# Substitutions in an antibody Fv against the Tepsin ENTH domain

The starting design was an antibody Fv that sat across a mostly helical surface of the ENTH domain of mouse Tepsin, an accessory subunit of the AP-4 complex.

Target: RDRLSFLHRLPILLKGTSDDSIPCPGYLFEEIAKISHESLGSSQCLLEYLLNRLDSSSGHVKLKVLKILLYLCGHGSSSFLLILRRNSALIQEATAFSGPPDPLHGNSLYQKVRAAAQDLGSTLFSDAVPQPPS

Starting design: VH: QVQLVQSGAEVKKPGSSVKVSCKASGGTFTDYDLSWVRQAPGQGLEYLGWIYPYDDGAKYNEKFKGRVTITADKSTSTAYMELSSLRSEDTAVYYCARDDEDSIPGGSLEYWGQGTMVTVSS VL: DVVMTQSPLSLPVTLGQPASISCRSSQSVRLGPRFSLLYWFQQRPGQSPRRLIYKASNRDSGVPDRFSGSGSGTDFTLKISRVEAEDVGVYYCMQAFQTPPTFGQGTKLEIK

The predicted pose of the binder on its target:
């Protein structure tokens, strides 16, 4: 039932994680966060979808998924965060994301993906200490 | 270079509506959230809502839900904000602003229009 | 709504001296260890607001390096190391963590 209900949300998820340089629309972050609050089953489906997209070879898709996951750290359900913490292997892999220089953009996309993954990992697994003042 | 040019000042009566335009140039209009913010005379800033022009997805400050409508015309690179059932407290300068490309969305407001004064008086 | 409280609301400063503006949010606007969705704007007399600082501590392009932002979570500071005449105006903090984005009341910086 939760899997069938979740399938009706695929259009917004596909839009938010498209394989292009167009940023995920702002309103979609909020719509995606709502999915995580509906039920434990919806949270499991959402995480499964996002992790499958994070496993993509596309840096654009990876970056969008990592930004969505980071948003969910502050706005998603506690149930979603719990299962995300237990399924962190692909996040760790993204901290080392690399490849040959992109013909148009060089290493910029790889660097953005690695930075987003590091920020997400720090958010999820840190008993976060405020940044020291300079 | 991104530029946002707004329509001219308006004087309105209570109970009427106003529609302010915001024409964007120097960037990709459809790819970035465009927001509306107002400032009453001598007062601070108040967020109204935003639109993603590519697909017309819009979000509104709950305070104005039902009175504000934000739309976009991709063919002219122009966004619109319409505020209905005007009251004297709606007298303000209305700004459009565009988010930057690197922020998590929802109001980073990197580029601003020149503002449109809307005066509501009987 | 997240309430943003600035202090002071009026800040007279002697040219060449430092200035400091405080912004406090009613709840954390922190997303990650270095990610607070907190922004600073300058509004010179008669002009539109201009963004100075994004994500609490990052200076926008073209903003002089005498401006700096710091803080995390609920407490944020904008500093101007040496105030110049062109810095006159009203400074606003804004959070974008919780919808709707909300602004502080503004701090009017004046030269004494």
């Amino acid at each position: 039932r939760d899997r069938l209900s979740f399938l009706h949300r695929l259009p917004i998820l596909l839009k938010g994680t498209s394989d292009d340089s167009i940023p995920c629309p702002g309103y979609l972050f909020e719509e995606i966060a709502k999915i995580s609050h509906e039920s434990l089953g919806s949270s499991q489906c959402l995480l499964e979808y996002l992790l499958n997209r994070l496993d993509s070879s596309s840096g654009h898709v990876k970056l969008k998924v990592l930004k969505i996951l980071l948003y969910l750290c502050g706005h998603g359900s506690s149930s979603f965060l719990l299962i995300l913490r237990r399924n962190s292997a692909l996040i760790q892999e993204a901290t080392a994301f690399s490849g040959p220089p992109d013909p148009l953009h060089g290493n910029s996309l790889y660097q953005k993906v690695r930075a987003a993954a590091q920020d997400l990992g720090s958010t999820l697994f840190s008993d976060a200490v405020p940044q020291p003042p300079s | 270079q991104v530029q946002l040019v707004q329509s001219g000042a308006e004087v309105k009566k209570p109970g009427s509506s106003v529609k302010v335009s915001c024409k964007a140039s120097g960037g990709t209009f459809t790819d970035y959230d465009l927001s509306w913010v107002r400032q009453a005379p001598g007062q601070g800033l108040e967020y109204l809502g935003w639109i993603y022009p590519y697909d017309d997805g819009a979000k509104y400050n709950e305070k104005f839900k039902g009175r504000v409508t934000i739309t976009a015309d991709k063919s002219t690179s122009t966004a619109y904000m319409e505020l209905s059932s005007l009251r004297s407290e709606d007298t303000a300068v209305y700004y459009c602003a565009r988010d930057d490309e690197d922020s998590i969305p929802g109001g980073s407001l990197e580029y601003w229009g020149q503002g449109t004064m809307v005066t509501v008086s009987s | 709504d997240v309430v943003m409280t600035q202090s002071p609301l009026s800040l007279p400063v002697t040219l060449g001296q430092p200035a400091s503006i405080s912004c406090r949010s009613s709840q954390s606007v922190r997303l990650g260890p270095r990610f607070s969705l907190l922004y600073w704007f300058q509004q010179r007399p008669g002009q539109s607001p201009r963004r100075l600082i994004y994500k609490a501590s990052n200076r926008d392009s073209g903003v002089p390096d005498r401006f700096s932002g710091s803080g995390s979570g609920t407490d944020f500071t904008l500093k101007i190391s040496r105030v110049e005449a062109e810095d006159v105006g009203v400074y606003y903090c804004m959070q974008a963590f919780q919808t709707p984005p909300t602004f502080g009341q503004g701090t009017k910086l004046e030269i004494k």

All structures and binding changes here were computed, and none was measured at the bench. Numbering is sequential along each chain. Binder residues are marked heavy or light, and unmarked residues are Tepsin's.

The first two heavy-chain CDRs covered the stretch from I22 to Y27, with heavy D55 forming a salt bridge to K15. CDR-H3 lay against F29, L70 and Y71 and paired heavy D102 with K112. CDR-L1 reached the helix bearing D119, S122 and T123, while light F97 in CDR-L3 rested on G74 and H75. This design was the first baseline.

## Step 1: heavy D33→R

Heavy D33, in CDR-H1, had hydrogen-bonded to the backbone of G26. The arginine variant's engagement with Tepsin likely faded sharply, and the baseline stood. The complex could not be modelled with confidence, but a long cation presumably fitted poorly where a short acid had approached the main chain.

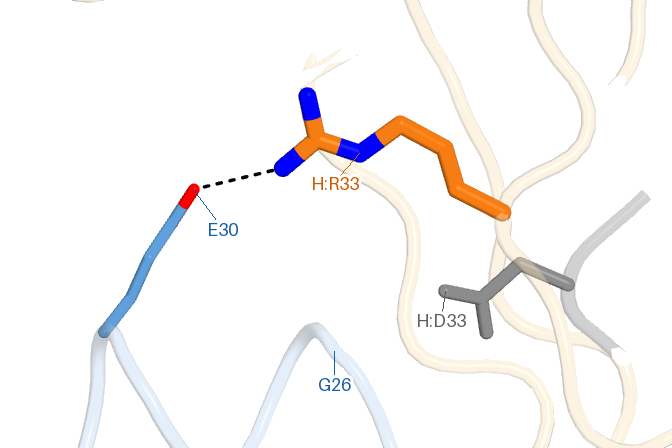
Heavy D33→R beside G26 and E30, with the old side chain gray, the new one orange and Tepsin residues blue. Each close-up shows one of several predicted models, with close polar atoms joined by dashes; some don't hold up in repeat predictions, and the text doesn't count them.

## Step 2: heavy G57→Y, heavy D102→L, light R30→Y

Heavy D102 had supplied the salt bridge to K112, whereas heavy G57 only grazed Y27 and light R30 brushed A128 through P130. Predicted affinity fell far below the baseline, and the set was dropped. No reliable placement emerged. Losing the charge pair is a plausible cause, though either bulky tyrosine could have contributed.

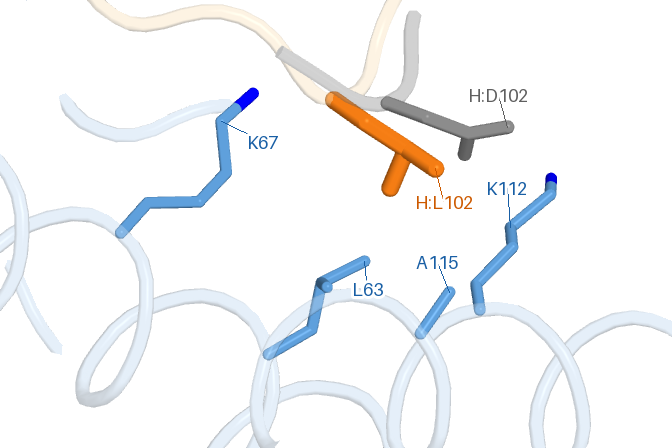
Heavy D102→L with L63, K67, K112 and A115, the old binder superposed on the new pose.

## Step 3: heavy G57→V, light G32→S, light P33→A

Heavy G57 had skimmed Y27; in CDR-L1, light G32 just reached T123, and light P33 lay against S122 and T123. With these substitutions, the Fv was predicted to bind far more avidly, and it became the baseline.

Heavy V57 now packed against Y27, and light S32 hydrogen-bonded to D119. The backbone of light A33 bonded to D119 and T123, and that of light R34 to D119. Valine offers an aromatic ring a compact nonpolar partner, and replacing proline frees a backbone NH. Either could have helped, but this step did not separate them.

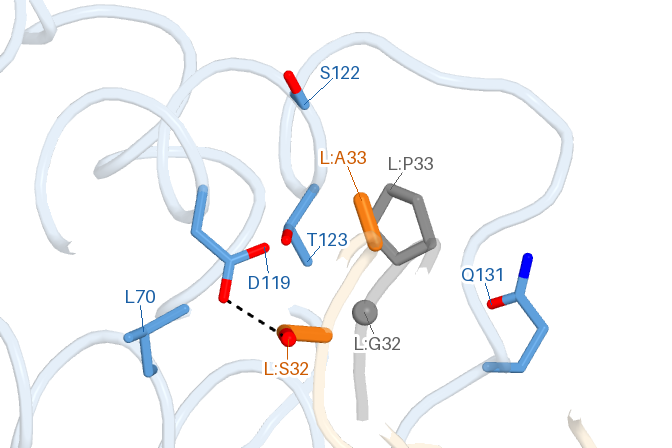
Light P33→A and G32→S with L70, D119, S122, T123 and Q131.

## Step 4: heavy D55→F

Besides its salt bridge to K15, heavy D55 in CDR-H2 had touched and hydrogen-bonded to Y27. Modelled binding was impaired under phenylalanine, so aspartate stayed. The ring lay against I12, K15, Y27 and L28, and heavy D31 took over the pairing with K15, but CDR-L1 lost backbone bonds to D119. The added nonpolar contact apparently did not repay the polar interactions it cost.

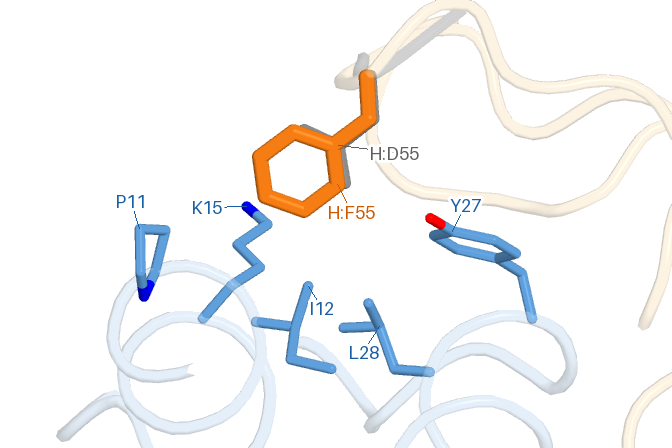
Heavy D55→F with P11, I12, K15, Y27 and L28, the old binder superposed on the new pose.

## Step 5: heavy Y52→R

Heavy Y52, also in CDR-H2, had rested on P25 and Y27. The variant's engagement likely remained steady, and the baseline was kept. Arginine covered the same residues and added a hydrogen bond to the P23 backbone. Its aliphatic stem probably stood in for the ring, with the new bond bringing no net benefit.

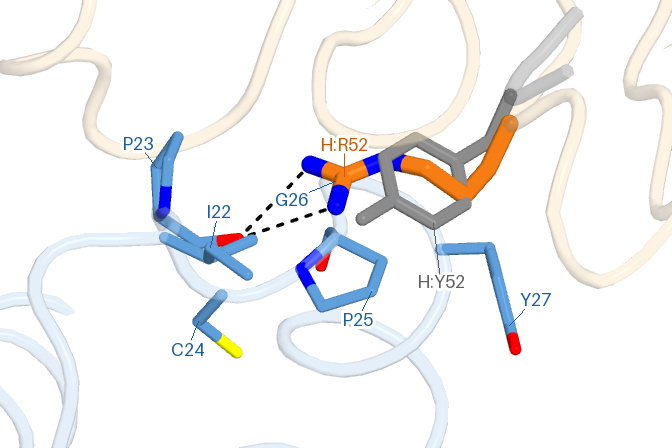
Heavy Y52→R along the Tepsin stretch from I22 to Y27.

## Step 6: heavy E101→S

Heavy E101, in CDR-H3, had made only glancing contact with P23 and K67. Computed affinity stayed level, and the substitution was not carried forward. Serine sat just as loosely, suggesting that this side chain contributed little.

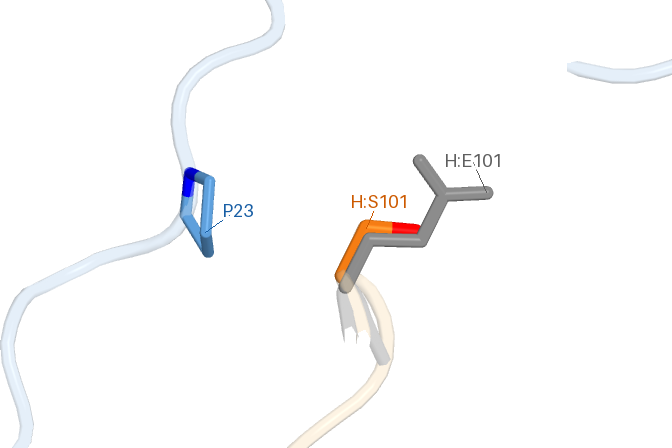
Heavy E101→S near P23.

## Step 7: heavy I104→E, light A33→N, light T99→N

Heavy I104 had nestled against F29, K67 and Y71. Light A33 lay on S122 and T123 with backbone bonds to D119 and T123, and light T99 in CDR-L3 hydrogen-bonded to E30. With all three replaced, the Fv was expected to bind far less avidly, and the baseline held.

Heavy E104 scarcely reached K67. Light N33 bonded to the S122 backbone and kept the bond to T123, but light N33 and R34 both lacked backbone bonds to D119. Light N99 still bonded to E30. Placing a carboxylate against an aromatic patch seems the likeliest culprit, although it was not tested alone.

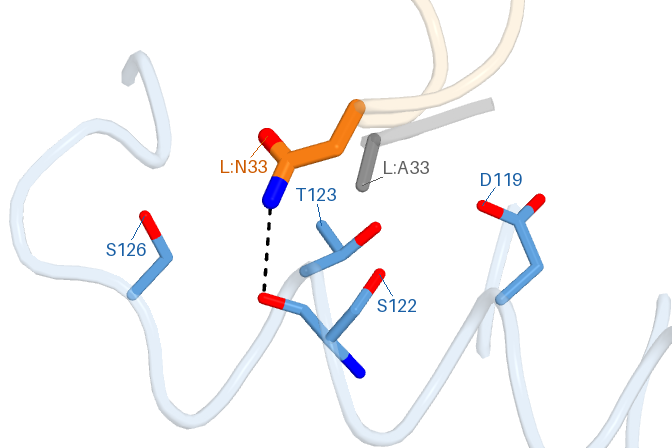
Light A33→N with D119, S122, T123 and S126.

## Step 8: heavy P105→G

Heavy P105, in CDR-H3, had leaned on F29 and Y71. Predicted binding was slightly improved under glycine, which entered the baseline. Glycine only brushed G26, F29 and Y71, while heavy D55 gained packing against K15. The contacts do not readily explain the gain; perhaps a more flexible loop settled more comfortably.

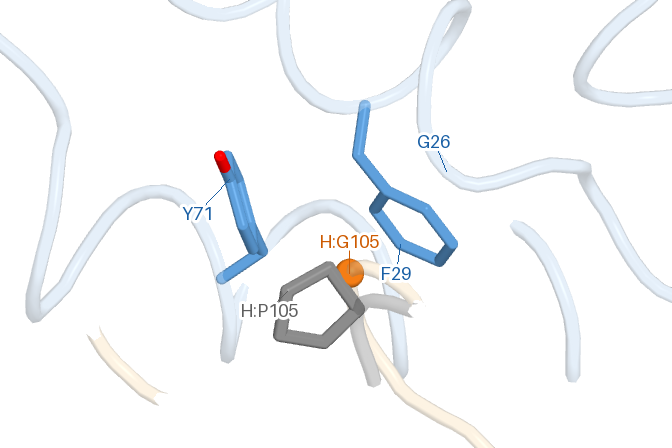
Heavy P105→G with G26, F29 and Y71.

## Step 9: heavy G106→A

The neighbouring heavy G106 had only grazed G26. The alanine variant's engagement likely held steady, and glycine was retained. Alanine touched G26 just as lightly, so there seemed to be room for a methyl group but little for it to grip.

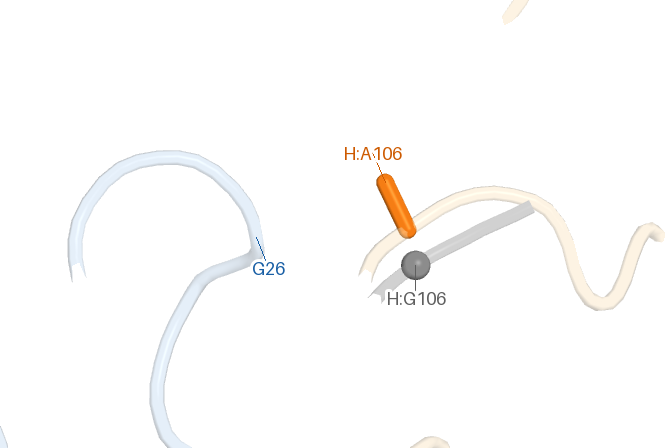
Heavy G106→A next to G26.

## Step 10: heavy V57→G, light R30→S, light F97→Y

Heavy V57 had lain against Y27, and light R30 had no stable partner. Light F97 covered G74 and H75, with a backbone bond to H75. Predicted affinity fell relative to the baseline, and the set was discarded.

Light Y97 kept those contacts and added a hydrogen bond to the G74 backbone, while light S30 remained unengaged. Heavy G57 largely let go of Y27, and elsewhere heavy E101 lost a salt bridge to K112 and light S32 its bond to D119. Removing the valine is a reasonable explanation, consistent with step 3, though neither step isolated it.

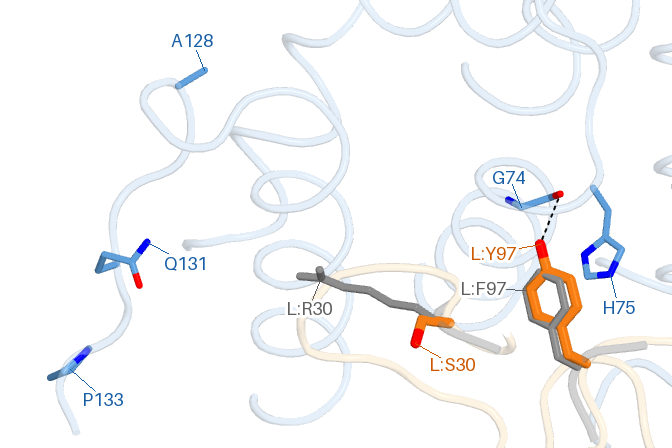
Light F97→Y and R30→S with G74, H75, A128, Q131 and P133.

## Step 11: light A33→P

Light A33 had sat on S122 and T123, its backbone bonded to D119 and T123. With proline restored, the Fv was predicted to bind much as before, and alanine stayed. Proline kept the packing but not the bonds. Light S32 and R34 also lost hydrogen bonds to D119, although light R34 gained a salt bridge to it. That exchange may have compensated, and it argues against alanine alone explaining step 3.

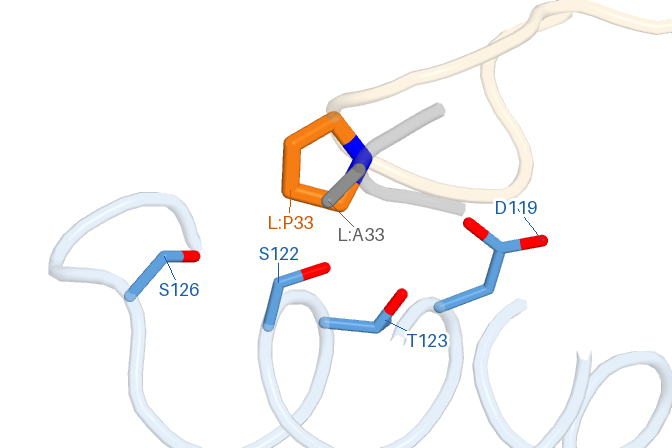
Light A33→P beside D119, S122, T123 and S126.

## Step 12: heavy Y52→N

The heavy Y52 ring had still been covering P25 and Y27. Modelled binding was preserved under asparagine, leaving the baseline unchanged. The smaller amide reached both residues, as arginine had, so this contact apparently did not require an aromatic ring.

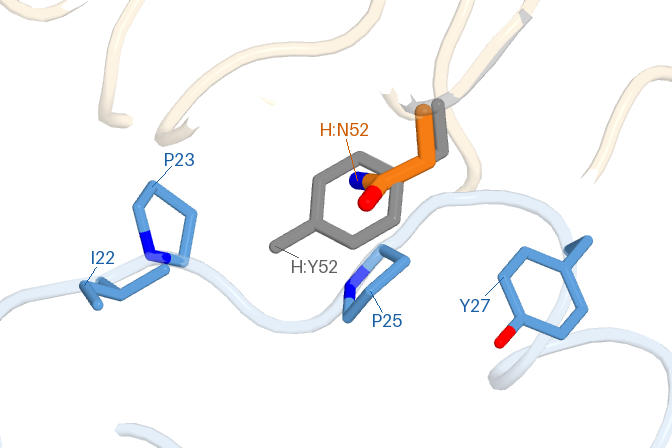
Heavy Y52→N with I22, P23, P25 and Y27.

## Step 13: light F35→T

In the baseline, light F35 of CDR-L1 had only skimmed D119. The threonine variant's engagement likely intensified a little, and it became the baseline. Light T35 hydrogen-bonded to D119, while light R34 gained packing against Q118 and a hydrogen bond to S122. A small hydroxyl-bearing side chain probably suited the carboxylate better than a phenyl ring did.

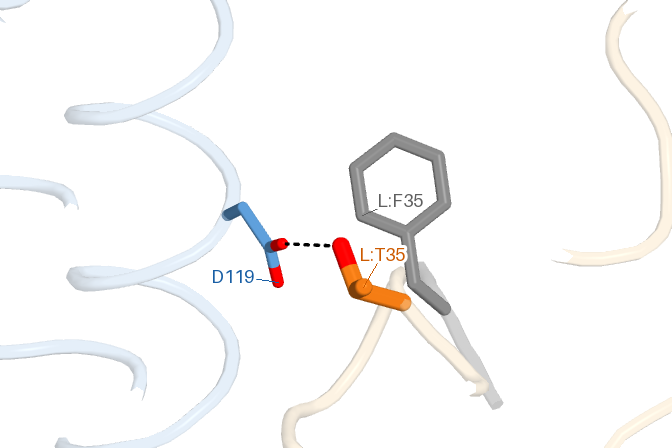
Light F35→T next to D119.

## Step 14: heavy Y54→R, light S32→G, light R34→F

Heavy Y54, in CDR-H2, had just reached K15. Light S32 bonded to D119 and touched T123, while light R34 lay along Q118 and D119, bonding to S122 and, through its backbone, to D119. Computed affinity stayed level, and the set was not adopted.

Heavy R54 merely brushed I22, and light G32 lost the serine's bond. Light F34 kept the backbone bond and spread over Q118, D119, S122 and P130 through P133. The broader packing may have offset the lost polar contacts.

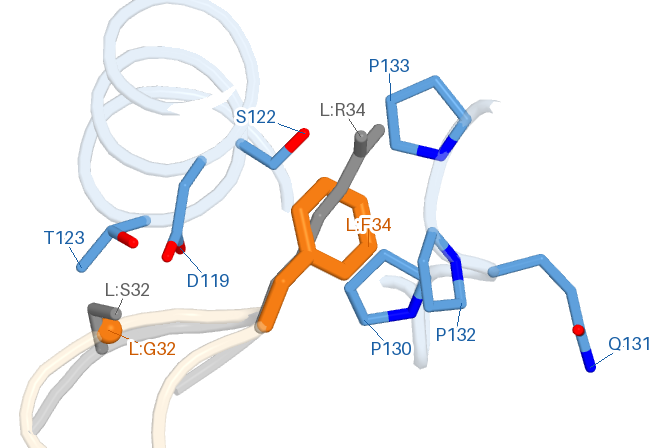
Light R34→F and S32→G with D119, S122, T123 and P130 through P133.

## The best design and what Tepsin wants

The best design was the step 13 variant, carrying heavy G57→V and P105→G with light G32→S, P33→A and F35→T. Its interface was modelled confidently, and its predicted binding was far better than the start's.

Final design: VH: QVQLVQSGAEVKKPGSSVKVSCKASGGTFTDYDLSWVRQAPGQGLEYLGWIYPYDDVAKYNEKFKGRVTITADKSTSTAYMELSSLRSEDTAVYYCARDDEDSIGGGSLEYWGQGTMVTVSS VL: DVVMTQSPLSLPVTLGQPASISCRSSQSVRLSARTSLLYWFQQRPGQSPRRLIYKASNRDSGVPDRFSGSGSGTDFTLKISRVEAEDVGVYYCMQAFQTPPTFGQGTKLEIK

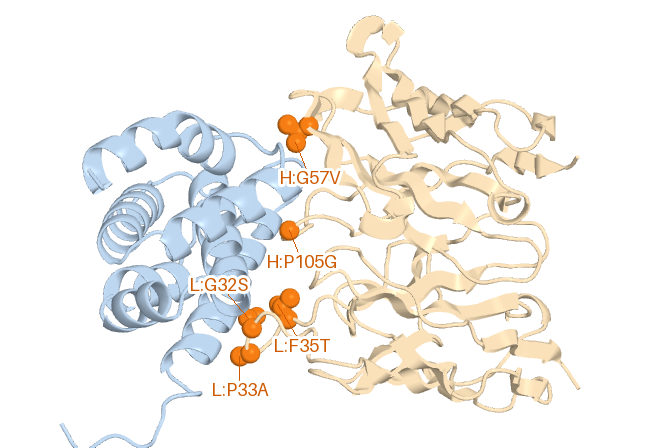
The final complex, with Tepsin pale blue, the Fv pale orange and side chains differing from the start as orange spheres.

On the heavy chain, the predictions favored short acids at the polar contacts: heavy D33 at the G26 backbone, heavy D55 at K15 and Y27, and heavy D102 at K67 and K112. They also favored branched nonpolar side chains against aromatics, with heavy V57 on Y27 and heavy I104 on F29 and Y71. The evidence for heavy V57, D102 and I104 came only from combined substitutions. Glycine had a slight edge at heavy 105, while heavy 52, 101 and 106 tolerated the replacements tried.

On the light chain, the predictions favored small CDR-L1 residues offering hydrogen bonds around D119 and T123, although only light T35 showed a benefit on its own, and a slight one. Light L31 on L70 and Y71, and light F97 on G74 and H75, completed the interface. The changes to avoid, on these predictions, were trading the anchoring aspartates for bulky or positive side chains and, probably, putting charge at heavy 104 or stripping the side chain from heavy 57.